# A nanobody against a Variovorax PAAR domain-containing protein

The target was a PAAR domain-containing protein from an unclassified Variovorax.

Target sequence: MHDLPPAERESQLSSGGSGLPVIRVGDKTTHGGFVIEGIDDFKIDGVPVSGVGHKVVCPRCFGVHQIAEGSARTVVHGIPIATESMKTTCGALLIASQKRFCLDPSTILTSRTGQAA

Starting nanobody, numbered sequentially along the chain: QVQLVESGGGLVQAGDSLRLSCAASGRIPINLDMGWFRQAPGKERERVASILDVYMQTDYADSVKGRFTISRDNAKRTLYLQMNTLKPEDTAVYYCAALDLTSSKYWGQGTQVTVSS

Folding the sequences together gives this model.
């Protein structure tokens, strides 16, 4: 319940390294929106981590949108995990509130192409 | 299902103020984002302002920033649009809109606002 599973935390996430911080429920977007879904049993500092397909509410684009991009290499329960600067389906960029746990953003999966990578 | 009824439209002079109301009734979802849209003759419907249920986060179209204020009274389930310093180009049918987390959209019938020179 506390943090990412030890194997994924230690092998795929780094503290203070290169890469971009992981997105969680409650994180904002550049459109003033918020991430409202995540993986309930996969948390950083007690807050669920979010990935492709998780819902985002957006005041600018007025709608329920989704995280559209995620890491091809860090997949939890079949969900590619999102980082800061990845996009939502309305084109907003995700903004991470925590800066300690990061991922390499090299390969991106999208909700429309969910079979990539 | 949510029903939306607008009121408060009318004919006013340039520079005047007007306050639109939208009463929401029926089964109110746990999370309901709301907004005001407008459609002038021969133009596409455009978003004017929105307010999320989460943290009451707002967003405004650039053309109305600083002049219009969206707010809501959750106890009365009423959405408001305070329109100050009205211009002839604000002339349109104004629609109340709501969106639940399942992406179902609800629209009112609209209220006419006419701003004369």
């Amino acid at each position: 319940m506390h943090d990412l599973p030890p194997a994924e935390r230690e092998s795929q996430l780094s503290s203070g390294g290169s890469g971009l911080p992981v997105i969680r429920v409650g994180d904002k977007t550049t459109h003033g929106g918020f991430v409202i879904e995540g993986i309930d049993d996969f948390k950083i500092d007690g807050v669920p981590v979010s990935g492709v397909g998780h819902k985002v509410v957006c005041p600018r684009c007025f709608g329920v949108h989704q995280i559209a991009e995620g890491s091809a290499r860090t997949v939890v329960h079949g969900i590619p995990i999102a980082t800061e600067s990845m996009k939502t389906t309305c084109g907003a960029l995700l903004i991470a509130s925590q800066k300690r746990f990061c991922l390499d953003p090299s390969t991106i999966l999208t909700s429309r192409t969910g079979q990539a990578a | 299902q949510v029903q939306l009824v607008e009121s408060g439209g009318g004919l006013v002079q340039a520079g005047d103020s007007l306050r639109l109301s939208c009463a929401a009734s029926g089964r109110i979802p746990i999370n309901l984002d709301m907004g005001w849209f407008r459609q002038a003759p021969g133009k596409e419907r455009e978003r004017v302002a929105s307010i999320l249920d989460v943290y009451m986060q707002t967003d405004y179209a650039d053309s109305v920033k600083g002049r219009f204020t969206i707010s809501r009274d959750n106890a009365k389930r009423t959405l408001y649009l305070q329109m100050n310093t009205l211009k002839p180009e604000d002339t349109a049918v104004y629609y109340c809109a709501a969106l639940d987390l399942t992406s179902s959209k609800y629209w009112g019938q609209g209220t006419q606002v006419t701003v004369s020179s």

All structures and shifts in binding described here were predicted by computer, not measured.

## CDR2 and CDR3 along the target's V57–V64 stretch

The first design, L52K+A97I, gave a large predicted loss against the starting nanobody, the initial parent sequence. The binder's L52 had rested on the target's F34, V57, C58 and P59, and its A97 on the target's F62. No reliable pose emerged, but lysine plausibly suited that greasy patch poorly.

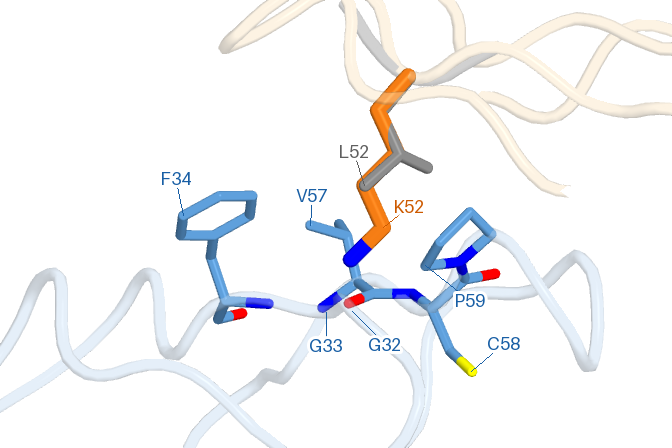
L52K, overlaid on the parent's pose, beside target F34, V57, C58 and P59, with the old side chain gray, the new one orange and target residues blue. These views use one predicted model apiece and draw its polar contacts as dashes; the description keeps to bonds found in a majority of the models.

With L99I+D100G, computed binding also fell steeply. The binder's L99 had lain against target F62 and G63, while D100 only grazed target V64. The variant could not be placed with confidence, leaving the cause open.

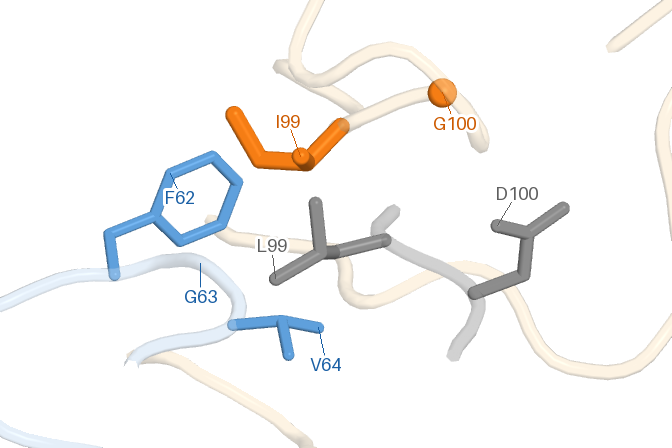
L99I+D100G beside target F62, G63 and V64.

D33V+L101R was predicted to bind better and became the parent sequence. Where aspartate had only brushed the target, binder V33 packed against its V57, P59 and F62. Binder R101 gave up leucine's contact with target I36 and backbone hydrogen bond to target K55. Replacing a charge beside nonpolar residues seems the likelier source of the gain.

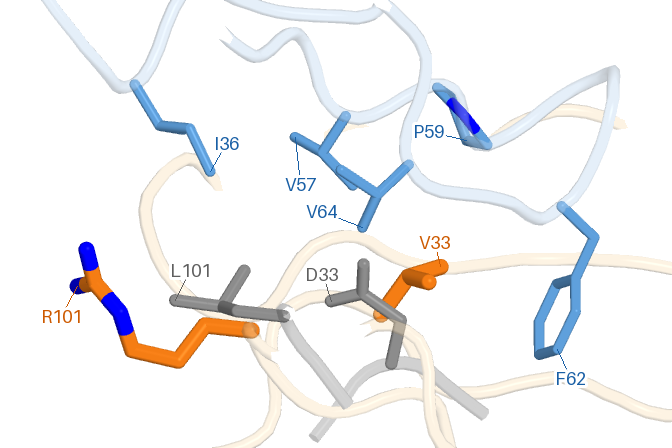
D33V+L101R with target I36, V57, P59 and F62.

## The target's F34 and the P59–R60 loop

Predicted affinity dropped sharply for M34W+L52Y. The binder's M34 had scarcely reached target F62, whereas L52 sat on target F34, V57 and P59. Either new ring could have crowded the interface, though no dependable pose was available to show it.

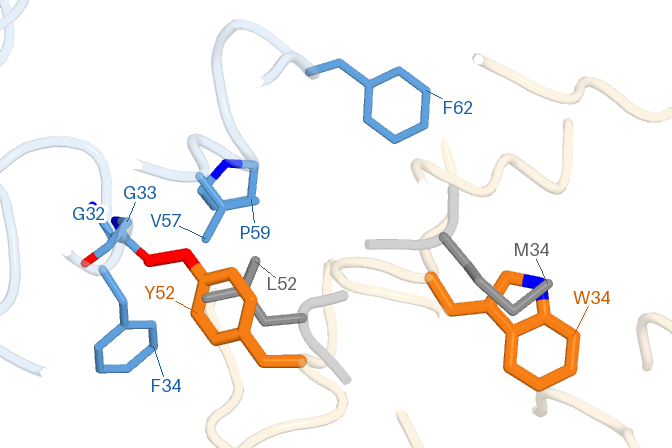
M34W+L52Y near target F34, V57, P59 and F62.

L52V+K105T left computed binding about level, so the parent sequence stayed. Binder V52 held the target's F34 and P59 but fell short of V57, and T105 skimmed target F62 as lysine had. A smaller aliphatic residue seemed tolerable at 52.

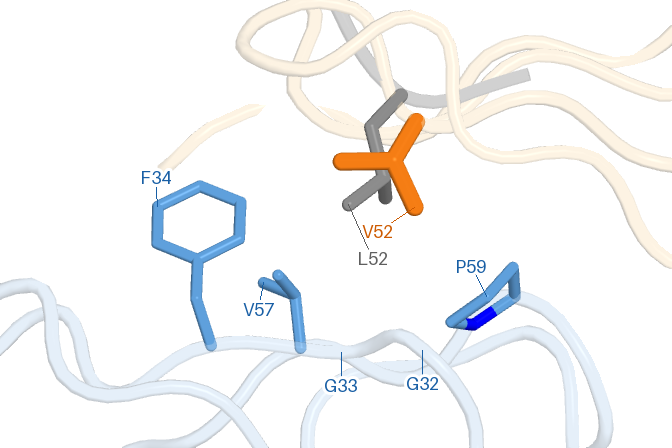
L52V beside target F34, V57 and P59.

S50V+D59S brought a large predicted loss. Binder V50 still touched target P59 but lacked serine's hydrogen bond to its backbone, and binder S59 lost aspartate's salt bridge to target R60. The framework's R47 also lost its hydrogen bond to the target R60 backbone, suggesting that these polar contacts worked together.

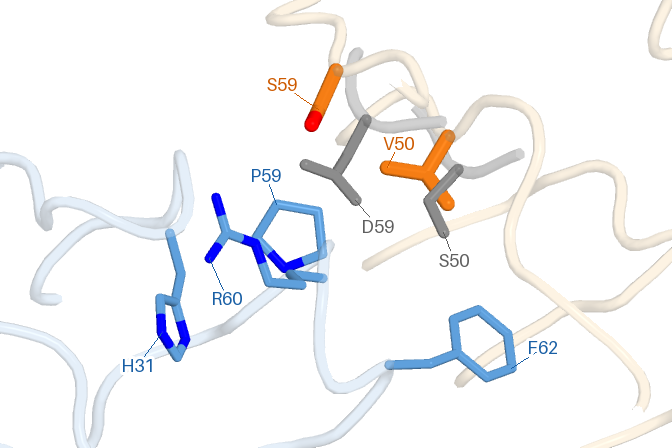
S50V+D59S with target P59, R60 and F62.

## CDR1 and CDR3 around the target's G63 and V64

Predicted affinity increased with L32V+L99T, and both changes were carried forward. Binder V32 stayed on target V57, while T99 kept target G63 but left F62 and V64. The binder's V33 traded target P59 for G63, and R101 made a backbone hydrogen bond to target K55. Smaller side chains may have let the loops settle differently.

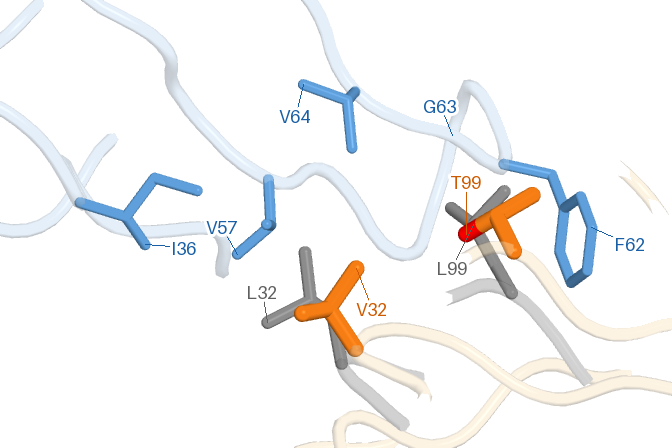
L32V+L99T with target V57, F62, G63 and V64.

I28P+D100I+S103G raised computed binding again and became the parent sequence. Binder position 28 stayed clear of the target, and 100 and 103 only brushed its V64. The binder's K105 gained packing on target F62, but V33 lost target G63 and R101 its bond to target K55. These contacts did not explain the gain, which may have reflected loop shape.

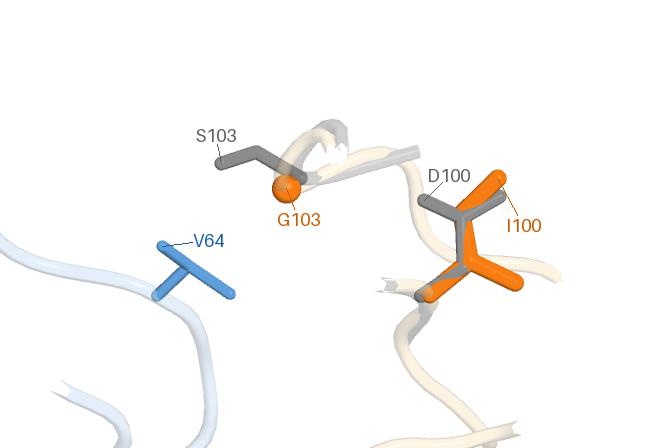
D100I+S103G near target V64.

## From the target's P59 and F62 to its G32–I36 edge

S50G+A97L was predicted to bind worse. Binder G50 lost the hydrogen bond and packing against target P59, while L97 lay on target F62 as alanine had. The missing serine hydroxyl was a plausible cause, although leucine's bulk could have contributed.

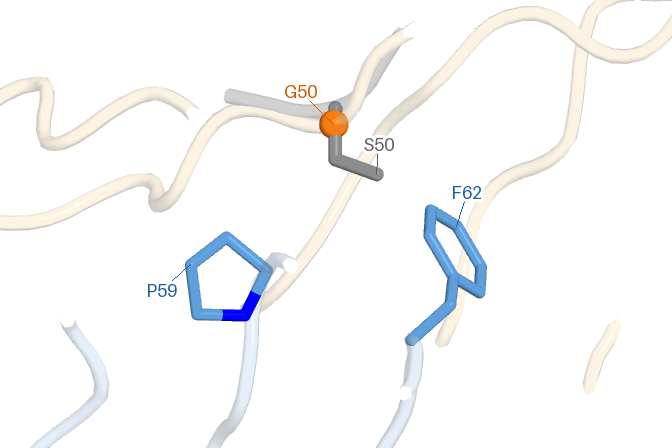
S50G beside target P59 and F62.

Y55I+Q57S+T102S made little predicted difference and was not kept. Binder I55 retained target F34 but lost tyrosine's contact with target K28. Binder S57 hydrogen-bonded to the backbone of target G32, where glutamine had merely packed, and position 102 remained marginal. Small gains and losses may have cancelled.

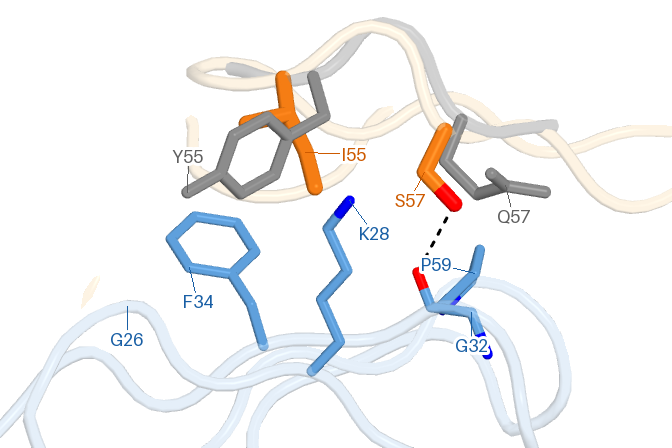
Y55I+Q57S with target K28, G32 and F34.

For V54Y+D59T+R101D, predicted affinity was much lower. Binder Y54 sat on target F34 as valine had, but T59 lost the salt bridge to target R60. Binder D101 also lost the packing and backbone-directed hydrogen bond that R101 had by then formed with target I36. Either loss could have been costly.

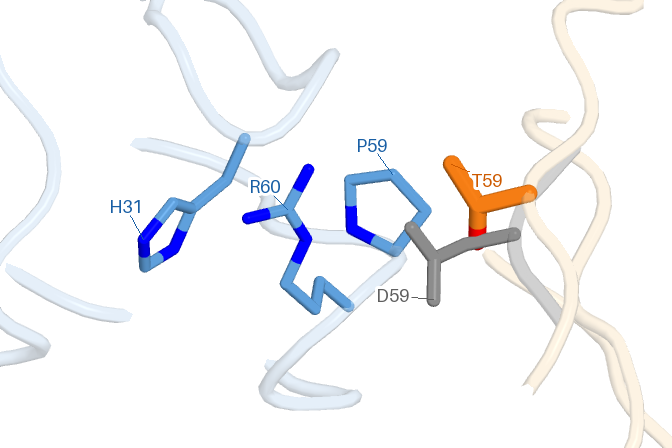
D59T beside target P59 and R60.

Computed binding went far down with L52F+A97V. Binder F52 spread beyond leucine's footprint onto target G32, G33 and C58, and V97 stayed on target F62. Meanwhile the binder's V54 and Y55 came away from target F34 and K28, respectively. The ring may have wedged CDR2 outward, so touching more need not mean fitting better.

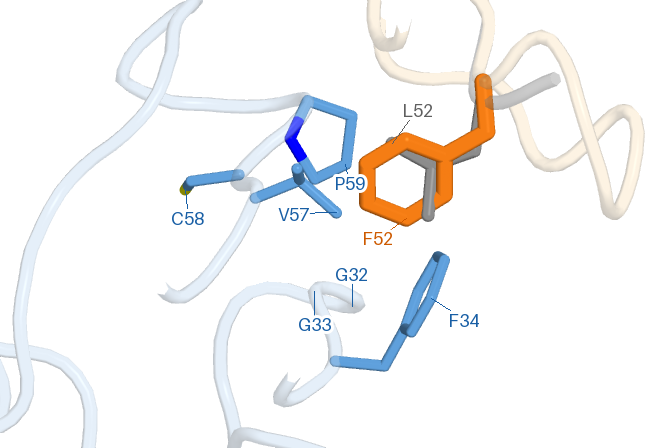
L52F with target G32, G33, F34, V57, C58 and P59.

D53P+Q57S produced a predicted gain and became the parent sequence. Binder S57 hydrogen-bonded to the target G32 backbone and packed on target F34, and R101 regained its backbone bond to target K55, despite their like charges. Binder P53 made no lasting contact. Since Q57S had also appeared in a neutral design, proline may have helped by shaping CDR2, but neither change was tested alone.

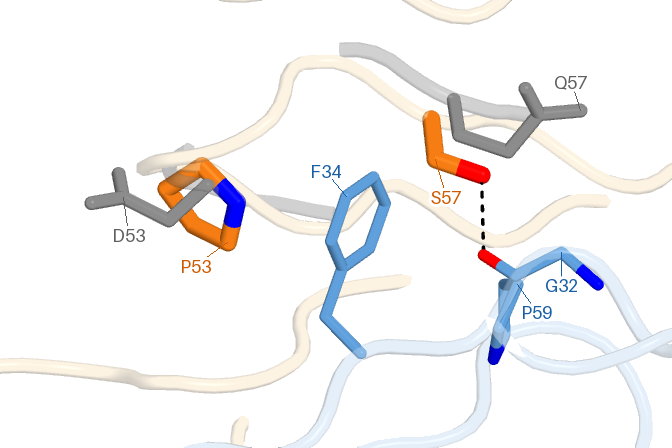
D53P+Q57S near target G32, F34 and P59.

## CDR3 and CDR2 across the target's I36–F62 face

R101K+G103P+K105R was predicted to bind far worse. Binder K101 lost arginine's hold on target I36 and K55, P103 left target V64, and R105 kept target F62. Positive charge alone was apparently insufficient at 101, though proline might have displaced the whole loop.

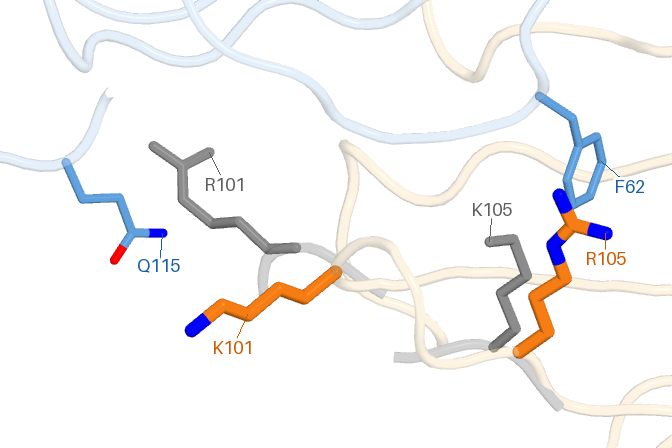
R101K+K105R near target F62 and Q115, with the old binder overlaid on the new pose.

Predicted affinity decreased greatly with S50F+L52W. The binder's S50 had hydrogen-bonded to target P59, with L52 alongside on target G33, F34, V57 and P59. No trustworthy pose was found; there was probably too little room for these rings.

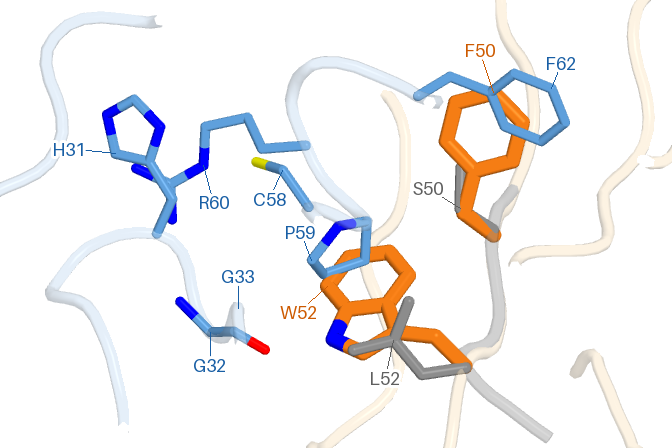
S50F+L52W, overlaid on the parent's pose, beside target G33, C58, P59 and F62.

D59K+G103L likewise gave a large predicted loss. The binder's D59 had paired with target R60, and G103 had just grazed target V64. The pose was uncertain, but lysine would be expected to turn that attraction into repulsion.

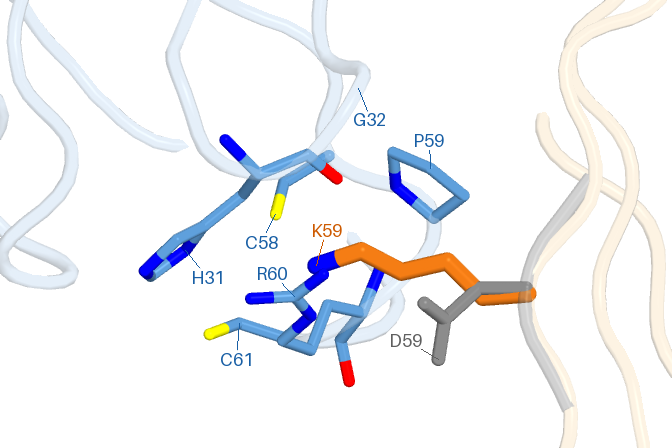
D59K, overlaid on the parent's pose, near target P59 and R60.

With V33A+S50D, computed binding was far lower. Alanine shortened the binder side chain that had covered target V57, F62 and G63, and aspartate put a charge where S50 had bonded to the target P59 backbone. Both looked unfavorable, though no reliable pose supported either explanation.

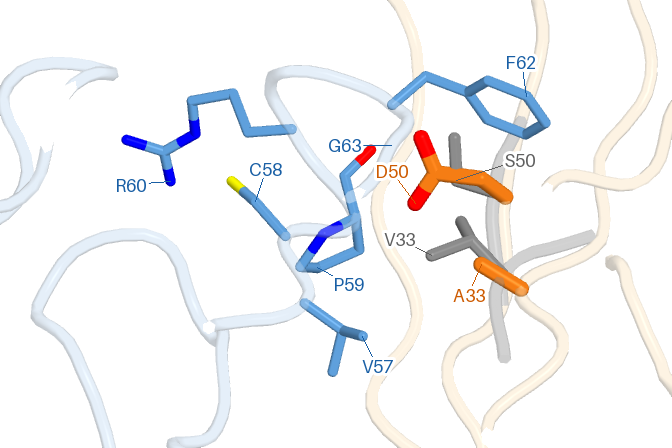
V33A+S50D, overlaid on the parent's pose, with target V57, P59, F62 and G63.

S57G+I100L was predicted to bind worse. Binder G57 lost the hydrogen bond to target G32 and the contact with target F34, while L100 remained as peripheral to target V64 as isoleucine. That pointed toward the missing serine.

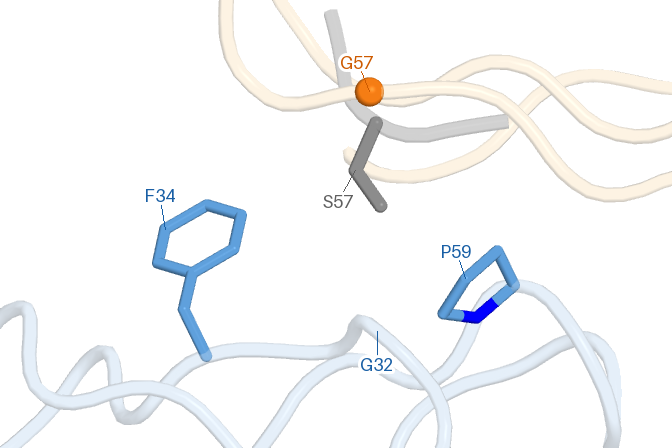
S57G beside target G32 and F34.

## The whole interface

The best design was the one that added D53P+Q57S, and it carried I28P+L32V+D33V+D53P+Q57S+L99T+D100I+L101R+S103G in all. Its predicted affinity was much higher than the starting nanobody's, and its interface was modelled with confidence.

Final sequence: QVQLVESGGGLVQAGDSLRLSCAASGRPPINVVMGWFRQAPGKERERVASILPVYMSTDYADSVKGRFTISRDNAKRTLYLQMNTLKPEDTAVYYCAATIRTGSKYWGQGTQVTVSS

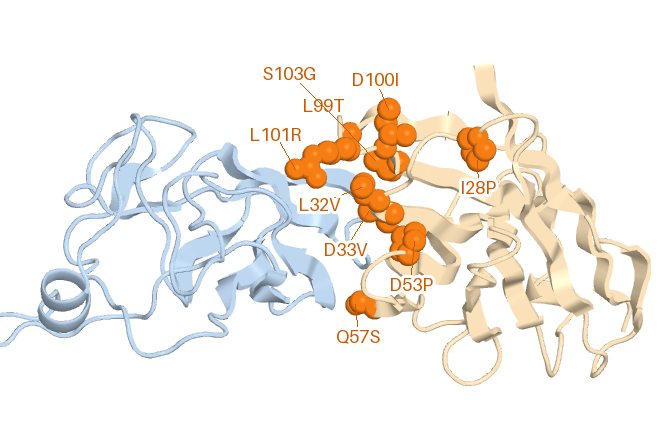
The final complex, with the target pale blue, the binder pale orange and side chains that differ from the start as orange spheres.

Because changes always came in groups, preferences at single positions remain inferences. The predictions favored modest nonpolar side chains over the target's F34, V57 and F62: valine at binder 32 and 33, leucine or valine at 52, and alanine at 97, alongside the framework's F37. Threonine at binder 99 suited target G63.

Around that core, they favored precise polar partners. Binder S50 and S57 bonded to the backbones of target P59 and G32, D59 paired with target R60, and R47 bonded to that arginine's backbone. Binder R101 engaged target I36 and K55. The favored designs also carried proline or glycine at binder 28, 53 and 103, which made little or no contact.

The predictions argue against aromatic or charged residues at binder 52, anything larger than alanine at 97, and giving up S50, D59 or, once in place, R101. Every design that did one of these was predicted to bind worse than its parent sequence.